# Interface edits in a minibinder against a Perkinsela leucine-rich repeat protein

The target was a leucine-rich repeat protein from Perkinsela sp. CCAP 1560/4, or possibly one domain of it.

Target sequence: MYSIDPELFAASVDVSCLNVKGTISTERFPRTLVYFTVLRNQLTGTFATIGLPPVMQSLCINGNAFHGSLNVTTLPATMEHFSASSNKFSGTLDLTNLRTCIRSLCLDENLFTGPVDIGQLPPSLEVLLLYDNSICQDTLTVGDITRNMKSISILRGNTIGKIIDKKGRPFRNTKLL

Starting binder: MDSEEPKIKLELERRDGDNPVKVFHFDFYFKDGKIKIKLKERDLNSDDEFEYEYDENDPDSGLDGITISAIQTLRSLF

Here is the predicted structure of the unmutated complex.
């Protein structure tokens, strides 16, 4: 049983659509893990980002029953794609301190309440999905939409009042949101 | 189901220090309550590739140590 090669390290794991139950302790992830997907299972509990492997580039936990808060500012600096859509995450989101490699952040279909500020998105970001949450805020600050932005969706399924730029002026292209 | 889409995918590496030297790619298939596992092994220095298959329905098929390590890795995550 324990004759396993000690230099054998996990780099990629995909366990999807298998009705897996239980919780995930991210401190137990192999430190070499680069890709991790557990799409559409029955996983529950909270999800800690601060303990994620430092070389991780892609993480998908969509379609589970994770709850509690979610801290996207402590994602690994190498993270390019993070998707936690269709869970039960709640609380606020800090989108003003995202790491510089992030290209895709999908947090749609949760219970996030906001407030959110999208005025300081990193230039690497190409996808930001926040639709169908519980965001309720009087004002949404929108900065320069990055030249690489391909898909952004925030307004649908949320309650947001005024949409302003960083200088406090009305934001003109609200249909892009 | 076993012919097109694996249910679990796992990639393991054998390393020399911090440098990967071999990559092991596993596809797990489940059919009729039994497991089929395909393993592709690639040597990064020589570019040699080897394929192995475990099929629970095949009485001549047996698990090797690398595949056992893959199974134990998955169990440790959940």
């Amino acid at each position: 049983m324990y004759s396993i090669d000690p230099e054998l390290f996990a780099a990629s794991v995909d366990v999807s659509c298998l009705n897996v139950k239980g919780t995930i302790s991210t401190e137990r992830f192999p430190r070499t893990l680069v890709y991790f997907t557990v799409l559409r299972n029955q996983l529950t509990g909270t999800f800690a980002t601060i303990g994620l492997p430092p070389v991780m580039q892609s993480l998908c936990i969509n379609g589970n029953a994770f709850h509690g808060s979610l801290n996207v500012t402590t994602l690994p600096a190498t993270m390019e794609h993070f998707s936690a859509s269709s869970n039960k995450f709640s609380g606020t989101l800090d989108l003003t301190n995202l790491r510089t490699c992030i290209r895709s952040l999908c947090l749609d279909e949760n219970l996030f309440t906001g407030p959110v500020d999208i005025g300081q998105l990193p230039p690497s970001l190409e996808v930001l999905l926040l639709y169908d949450n519980s965001i309720c805020q009087d004002t949404l600050t929108v900065g320069d939409i990055t030249r690489n932005m391909k898909s952004i969706s925030i307004l649908r399924g949320n309650t947001i009042g005024k949409i302003i730029d960083k200088k406090g002026r009305p934001f003109r292209n609200t249909k892009l949101l | 189901m076993d012919s097109e889409e694996p249910k679990i995918k796992l990639e393991l590496e054998r390393r020399d220090g911090d440098n990967p030297v071999k990559v092991f790619h596993f596809d797990f298939y489940f059919k009729d309550g039994k497991i089929k596992i395909k393993l592709k092994e690639r040597d990064l220095n020589s570019d040699d590739e080897f394929e192995y298959e475990y099929d629970e329905n095949d009485p001549d098929s047996g698990l090797d140590g690398i595949t056992i390590s893959a199974i134990q890795t998955l169990r440790s995550l959940f």

All structures and binding outcomes described here came from computation, not experiment.

## The first strand and the C-terminus

The first mutant carried K7Y, K9M, E11T and R15K in the binder's first strand. The original residues contacted target Leu18, Asp14, Ala11/Ser12 and Phe9/Thr32, respectively. Due to these edits, the predicted interaction was severely undermined, and the starting design remained the template (the best design so far). The binder could not be placed reliably; disturbed strand pairing was one possible cause.

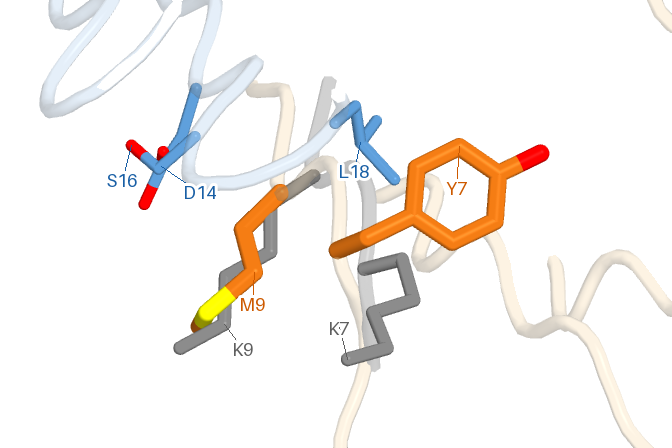
K7Y and K9M overlaid on the template's pose near target Asp14, Ser16 and Leu18, with old side chains gray, new ones orange and target residues blue. Here and below, any dashes link polar atoms that lie close in one sampled model; the text goes by what most predictions agree on, which may be fewer bonds.

L12Y and R14T replaced strand residues that both touched target Leu8, with binder Leu12 also reaching target Ala10. This mutant was flagged as probably far looser than the template and was dropped. Its position was uncertain, but tyrosine may have been too bulky for the leucine's site.

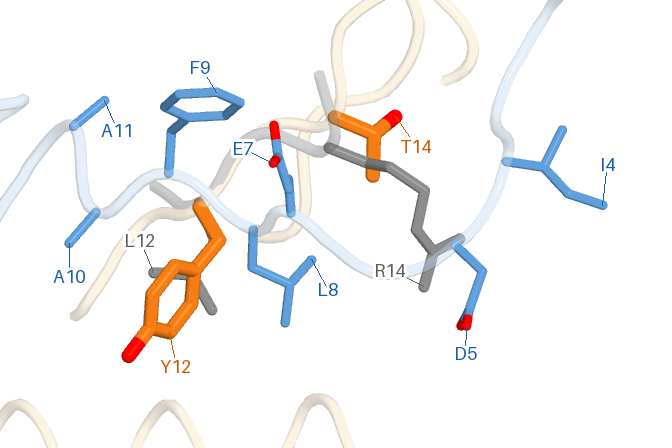
L12Y and R14T near target Asp5, Glu7, Leu8 and Ala10.

R15L, S69D and F78W came next. Binder Arg15 had touched target Phe9 and Thr32, Ser69 had grazed target Leu8, and Phe78 had nestled among target Val15, Val20, Ile24, Val38 and Leu43. The resulting binder was predicted to be much looser and was discarded. No dependable placement emerged, though tryptophan might have overfilled that hydrophobic pocket.

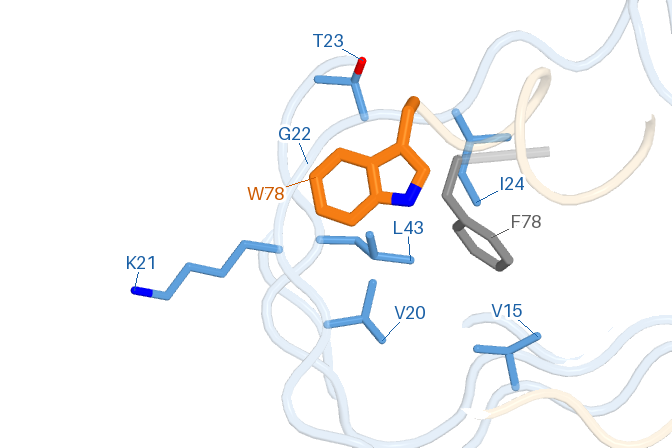
F78W near target Val15, Val20, Ile24 and Leu43.

E11R, L12K and R14P altered the strand along target Leu8 to Ser12, while L77P replaced a helix contact with target Val13 and Phe29. The predicted outcome was a large loss of binding, so the template stood. Although the pose was unresolved, prolines plausibly disrupted the strand and helix, and lysine brought charge to a nonpolar site.

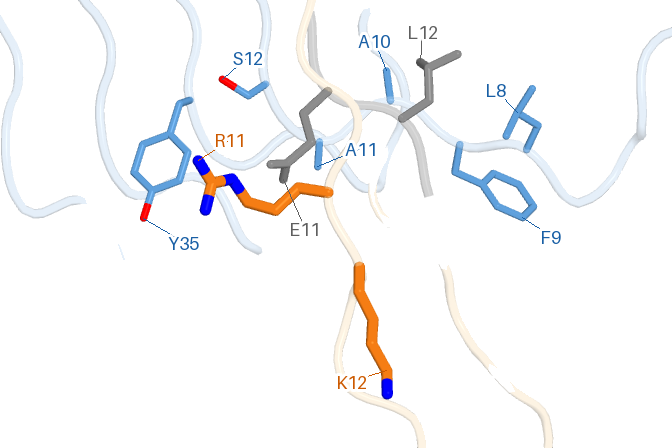
E11R and L12K overlaid on the template's pose near target Leu8 to Ser12.

## The helix face and its surroundings

F24Y, in the second strand, accompanied the helix edits I68F, S76R and L77I. Binder Phe24 had touched target Leu8, Ile68 had lacked a steady partner, Ser76 had hydrogen-bonded through its backbone to target Arg28, and Leu77 had met target Val13 and Phe29. Due to these edits, the modelled interaction was reinforced, and this mutant became the template.

Binder Tyr24 kept the old contact, Phe68 reached target Tyr2 and Ser3, and Ile77 lay against target Phe29, Pro30 and Phe36. Binder Arg76 added a hydrogen bond to the target's Arg28 backbone and touched its Pro30. Broader helix coverage probably helped, though no edit was isolated.

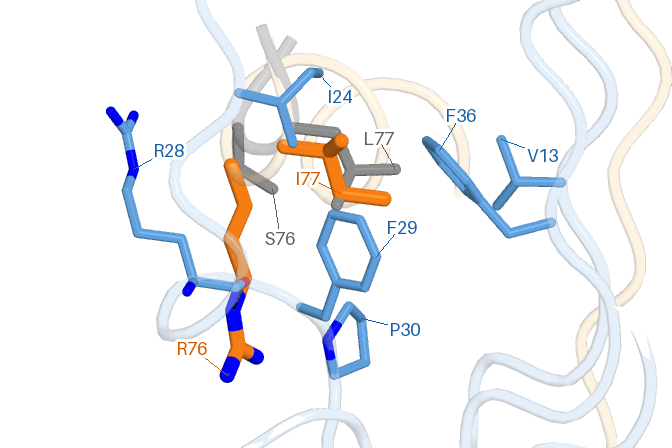
L77I and S76R near target Arg28, Phe29, Pro30 and Phe36.

E13L changed a strand residue that paired with the target's Phe9 backbone and touched its Ala11; S69T changed a helix residue skimming target Ser3, Asp5 and Leu8. The pair was flagged as probably tighter and entered the template. Binder Leu13 preserved the strand contacts, while Thr69 hydrogen-bonded to the target's Asp5 backbone and rested on its Leu8. Threonine's hydroxyl and methyl groups may have suited this mixed surface, although either edit could have been responsible.

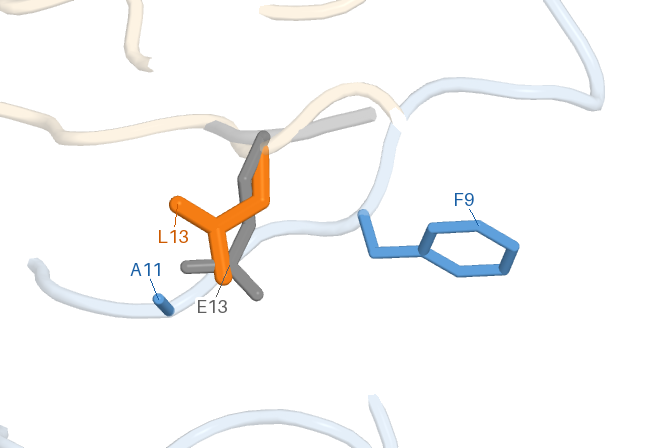
E13L beside target Phe9 and Ala11.

D16K altered a strand residue without a steady partner, and I66V shortened a helix side chain touching target Leu8. The resulting binder was predicted to be about as tight as the template, which was retained. Binder Val66 still reached target Leu8, suggesting that a smaller hydrophobic group sufficed, though some contacts elsewhere lapsed.

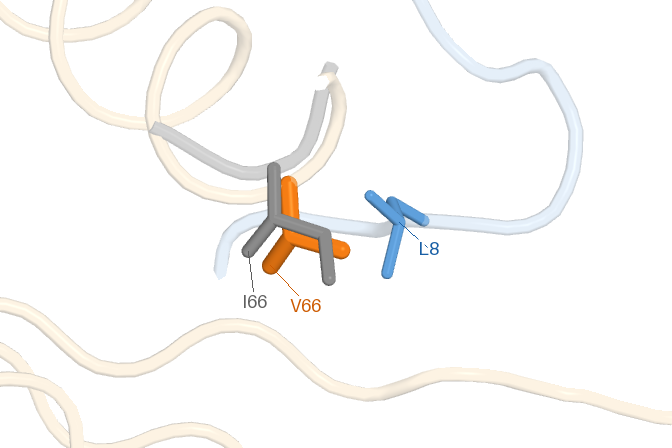
I66V beside target Leu8.

S3D and E5D, in the binder's N-terminal loop, were combined with D16K; none of these positions had consistently touched the target. The outcome was a predicted loss of binding, and the edits were dropped. The new residues also stayed clear, while binder Asp64 left target Tyr2 and binder Leu63 engaged it. Any effect was presumably indirect.

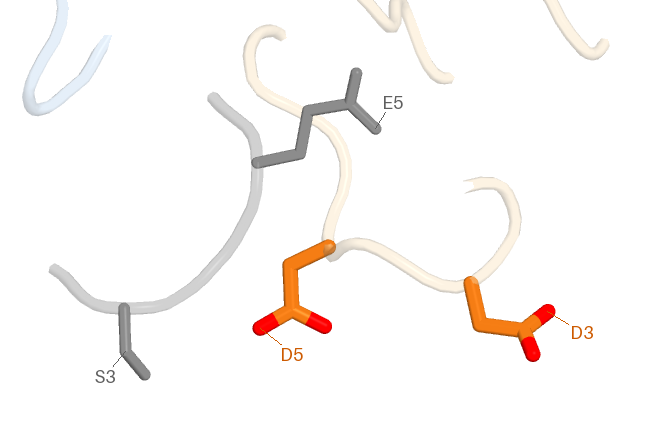
E5D and S3D, with the template overlaid on the mutant's pose and no target residue close enough to draw.

S61D, G65R and I66V followed. Binder Ser61 had been in a loop without steady target contact, Gly65 had brushed target Ser3 and Asp5, and Ile66 had touched target Leu8. Due to these edits, the computed interaction was strengthened, and all entered the template. Binder Arg65 hydrogen-bonded to the target's Ile4 backbone and lay against its acidic Asp5. Because binder Asp61 found no partner and I66V had appeared in a neutral mutant, the long, cationic arginine was the likeliest contributor, although it was not tested alone.

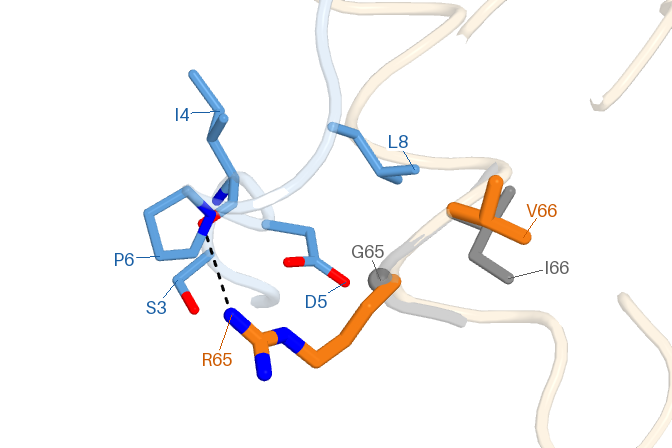
G65R and I66V near target Ile4, Asp5 and Leu8.

## The loops and interface rim

D16K, D60P and R75K changed strand, loop and helix positions without persistent target contacts. The mutant was flagged as probably indistinguishable from the template and was not adopted. Binder Lys16 and Lys75 only grazed target Glu7 and Arg28, respectively, perhaps too lightly to matter.

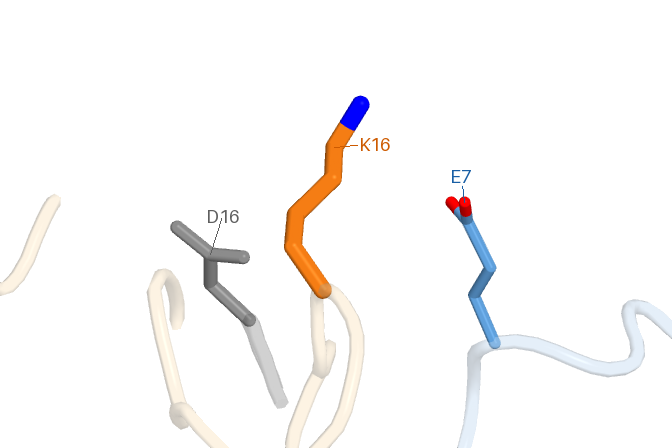
D16K near target Glu7.

E4N, D64K and R76K were then combined. In the template, binder Glu4 formed a salt bridge from its loop to target Arg40, Asp64 in the helix touched target Tyr2, and Arg76 engaged target Arg28. The resulting binder was predicted to be looser and was set aside. Binder Lys64 kept its contact, but Asn4 lost the bridge and Lys76 lost the hydrogen bond to the target's Arg28 backbone. Either loss could have contributed.

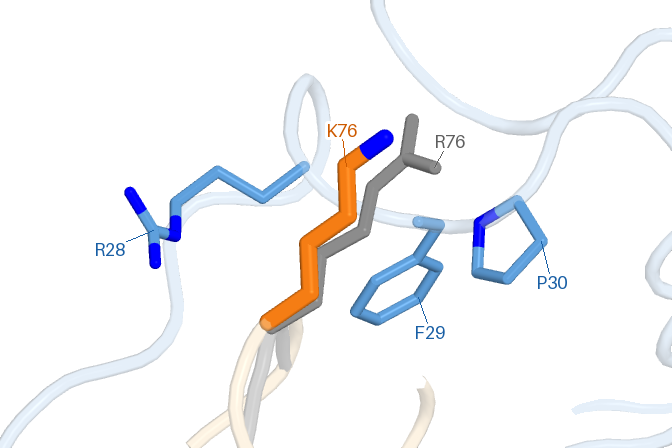
R76K near target Arg28, Phe29 and Pro30.

E4N and D64K were next tested by themselves, again changing the partners of target Arg40 and Tyr2. The outcome was a computed loss of binding, leaving the template in place. Neutral Asn4 of the binder again lacked the bridge, and Lys64 still met target Tyr2. R76K was thus unnecessary for a decline, which may have reflected lost negative charge.

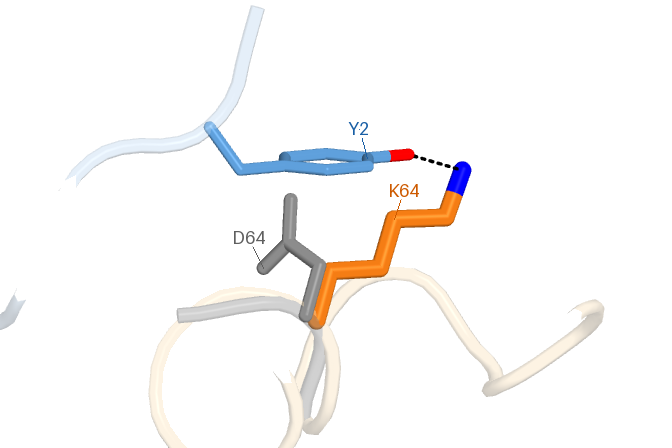
D64K beside target Tyr2.

N19K, in the second strand, and D48E, in a loop, replaced residues with no lasting target contact. Due to these edits, the predicted interaction was undermined, and neither was kept. The new residues found no partners, yet binder Glu4 lost its bridge and Lys7 parted from target Asp14 and Ser16. Local contacts did not explain these shifts.

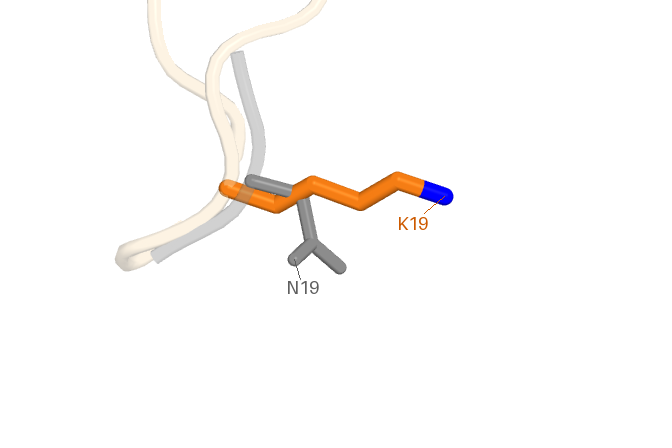
N19K, with no target residue close enough to draw.

H25N, at a second-strand position without a steady partner, joined E4N and D64K at the contacts with target Arg40 and Tyr2. This mutant was flagged as probably looser and was rejected. Binder Asn25 stayed unengaged, and Lys64 gained a hydrogen bond to target Tyr2, apparently too little to offset losses that included the salt bridge.

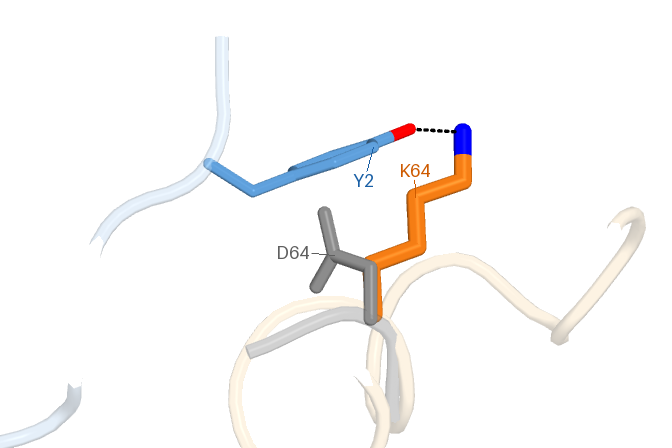
D64K beside target Tyr2.

K7P replaced a strand residue that touched target Asp14 and paired with the target's Ser16 backbone, while D16K changed an unengaged one. The resulting binder was modelled as roughly as tight as the template, which stayed. Binder Pro7, lacking an amide hydrogen, lost the pairing, and the Glu4 bridge lapsed. A new salt bridge from binder Lys16 to target Glu7, with added contacts at target Val15, Cys17 and Leu18, may have compensated.

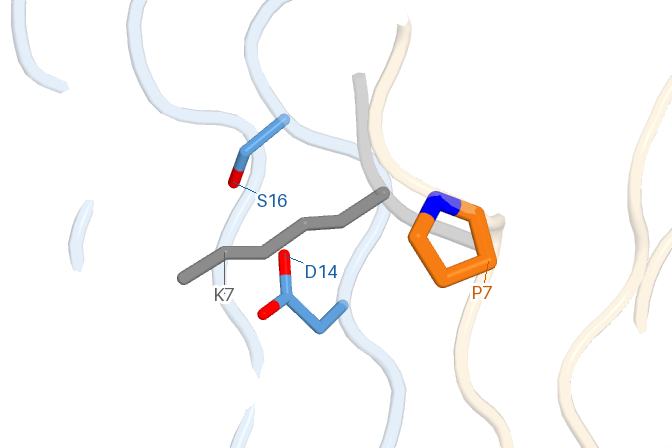
K7P near target Asp14 and Ser16.

D16K was also paired with D64K, changing the unengaged strand position and the helix contact with target Tyr2. The outcome was a predicted loss of binding, and the template was kept. Binder Lys16 merely brushed target Glu7, Lys64 stayed against target Tyr2, and the Glu4 bridge disappeared. Every mutant containing D64K fared worse, implicating that charge reversal without isolating it.

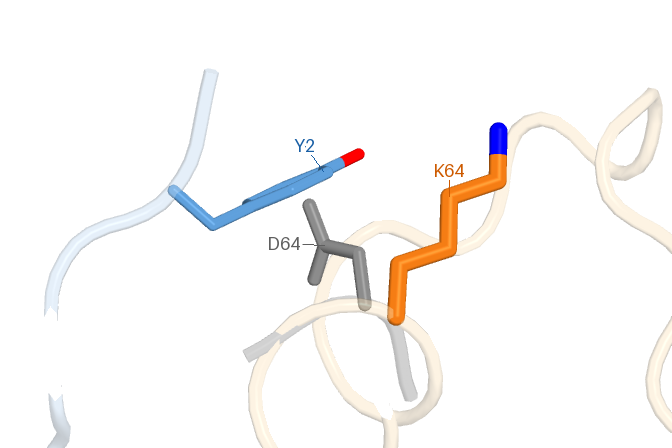
D64K beside target Tyr2.

## The whole interface

The best design carried E13L, F24Y, S61D, G65R, I66V, I68F, S69T, S76R and L77I. Its interface was confidently modelled, and its predicted binding was far better than that of the start.

Final binder: MDSEEPKIKLELLRRDGDNPVKVYHFDFYFKDGKIKIKLKERDLNSDDEFEYEYDENDPDDGLDRVTFTAIQTLRRIF

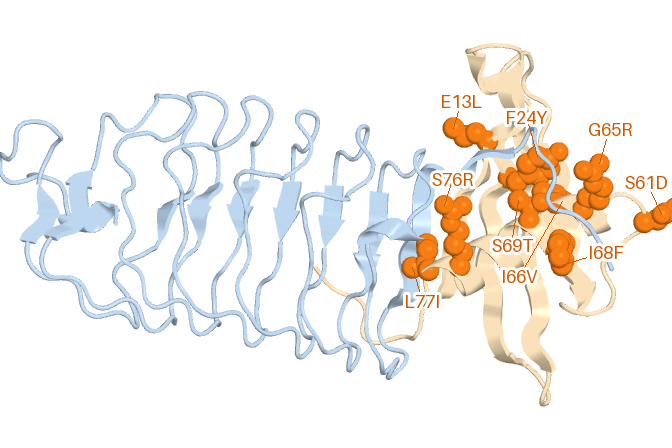
The final complex, with the target pale blue, the binder pale orange and side chains that differ from the start as orange spheres.

The predictions favored a binder strand whose positions 7, 9, 11 and 13 paired with the target backbone between Phe9 and Ser16. They also favored nonpolar surface around target Leu8, supplied by binder Leu12, Tyr24 and Val66. Hydrophobic Ile77 and Phe78 of the binder covered the target's Phe29, Phe36 and neighboring aliphatic residues.

Along the binder helix, the preferred combination had an aromatic ring at 68, threonine at 69, and arginines at 65 and 76 reaching the target backbone. Acidic residues were favored at binder positions 4 and 64, and the final design's Arg14 formed salt bridges with target Asp5 and Glu7.

The predictions disfavored combinations containing tyrosine or lysine at binder position 12, proline at 14 and 77, tryptophan at 78 or lysine at 64, as well as the joint replacement of 7, 9, 11 and 15. All these preferences were inferred from grouped edits.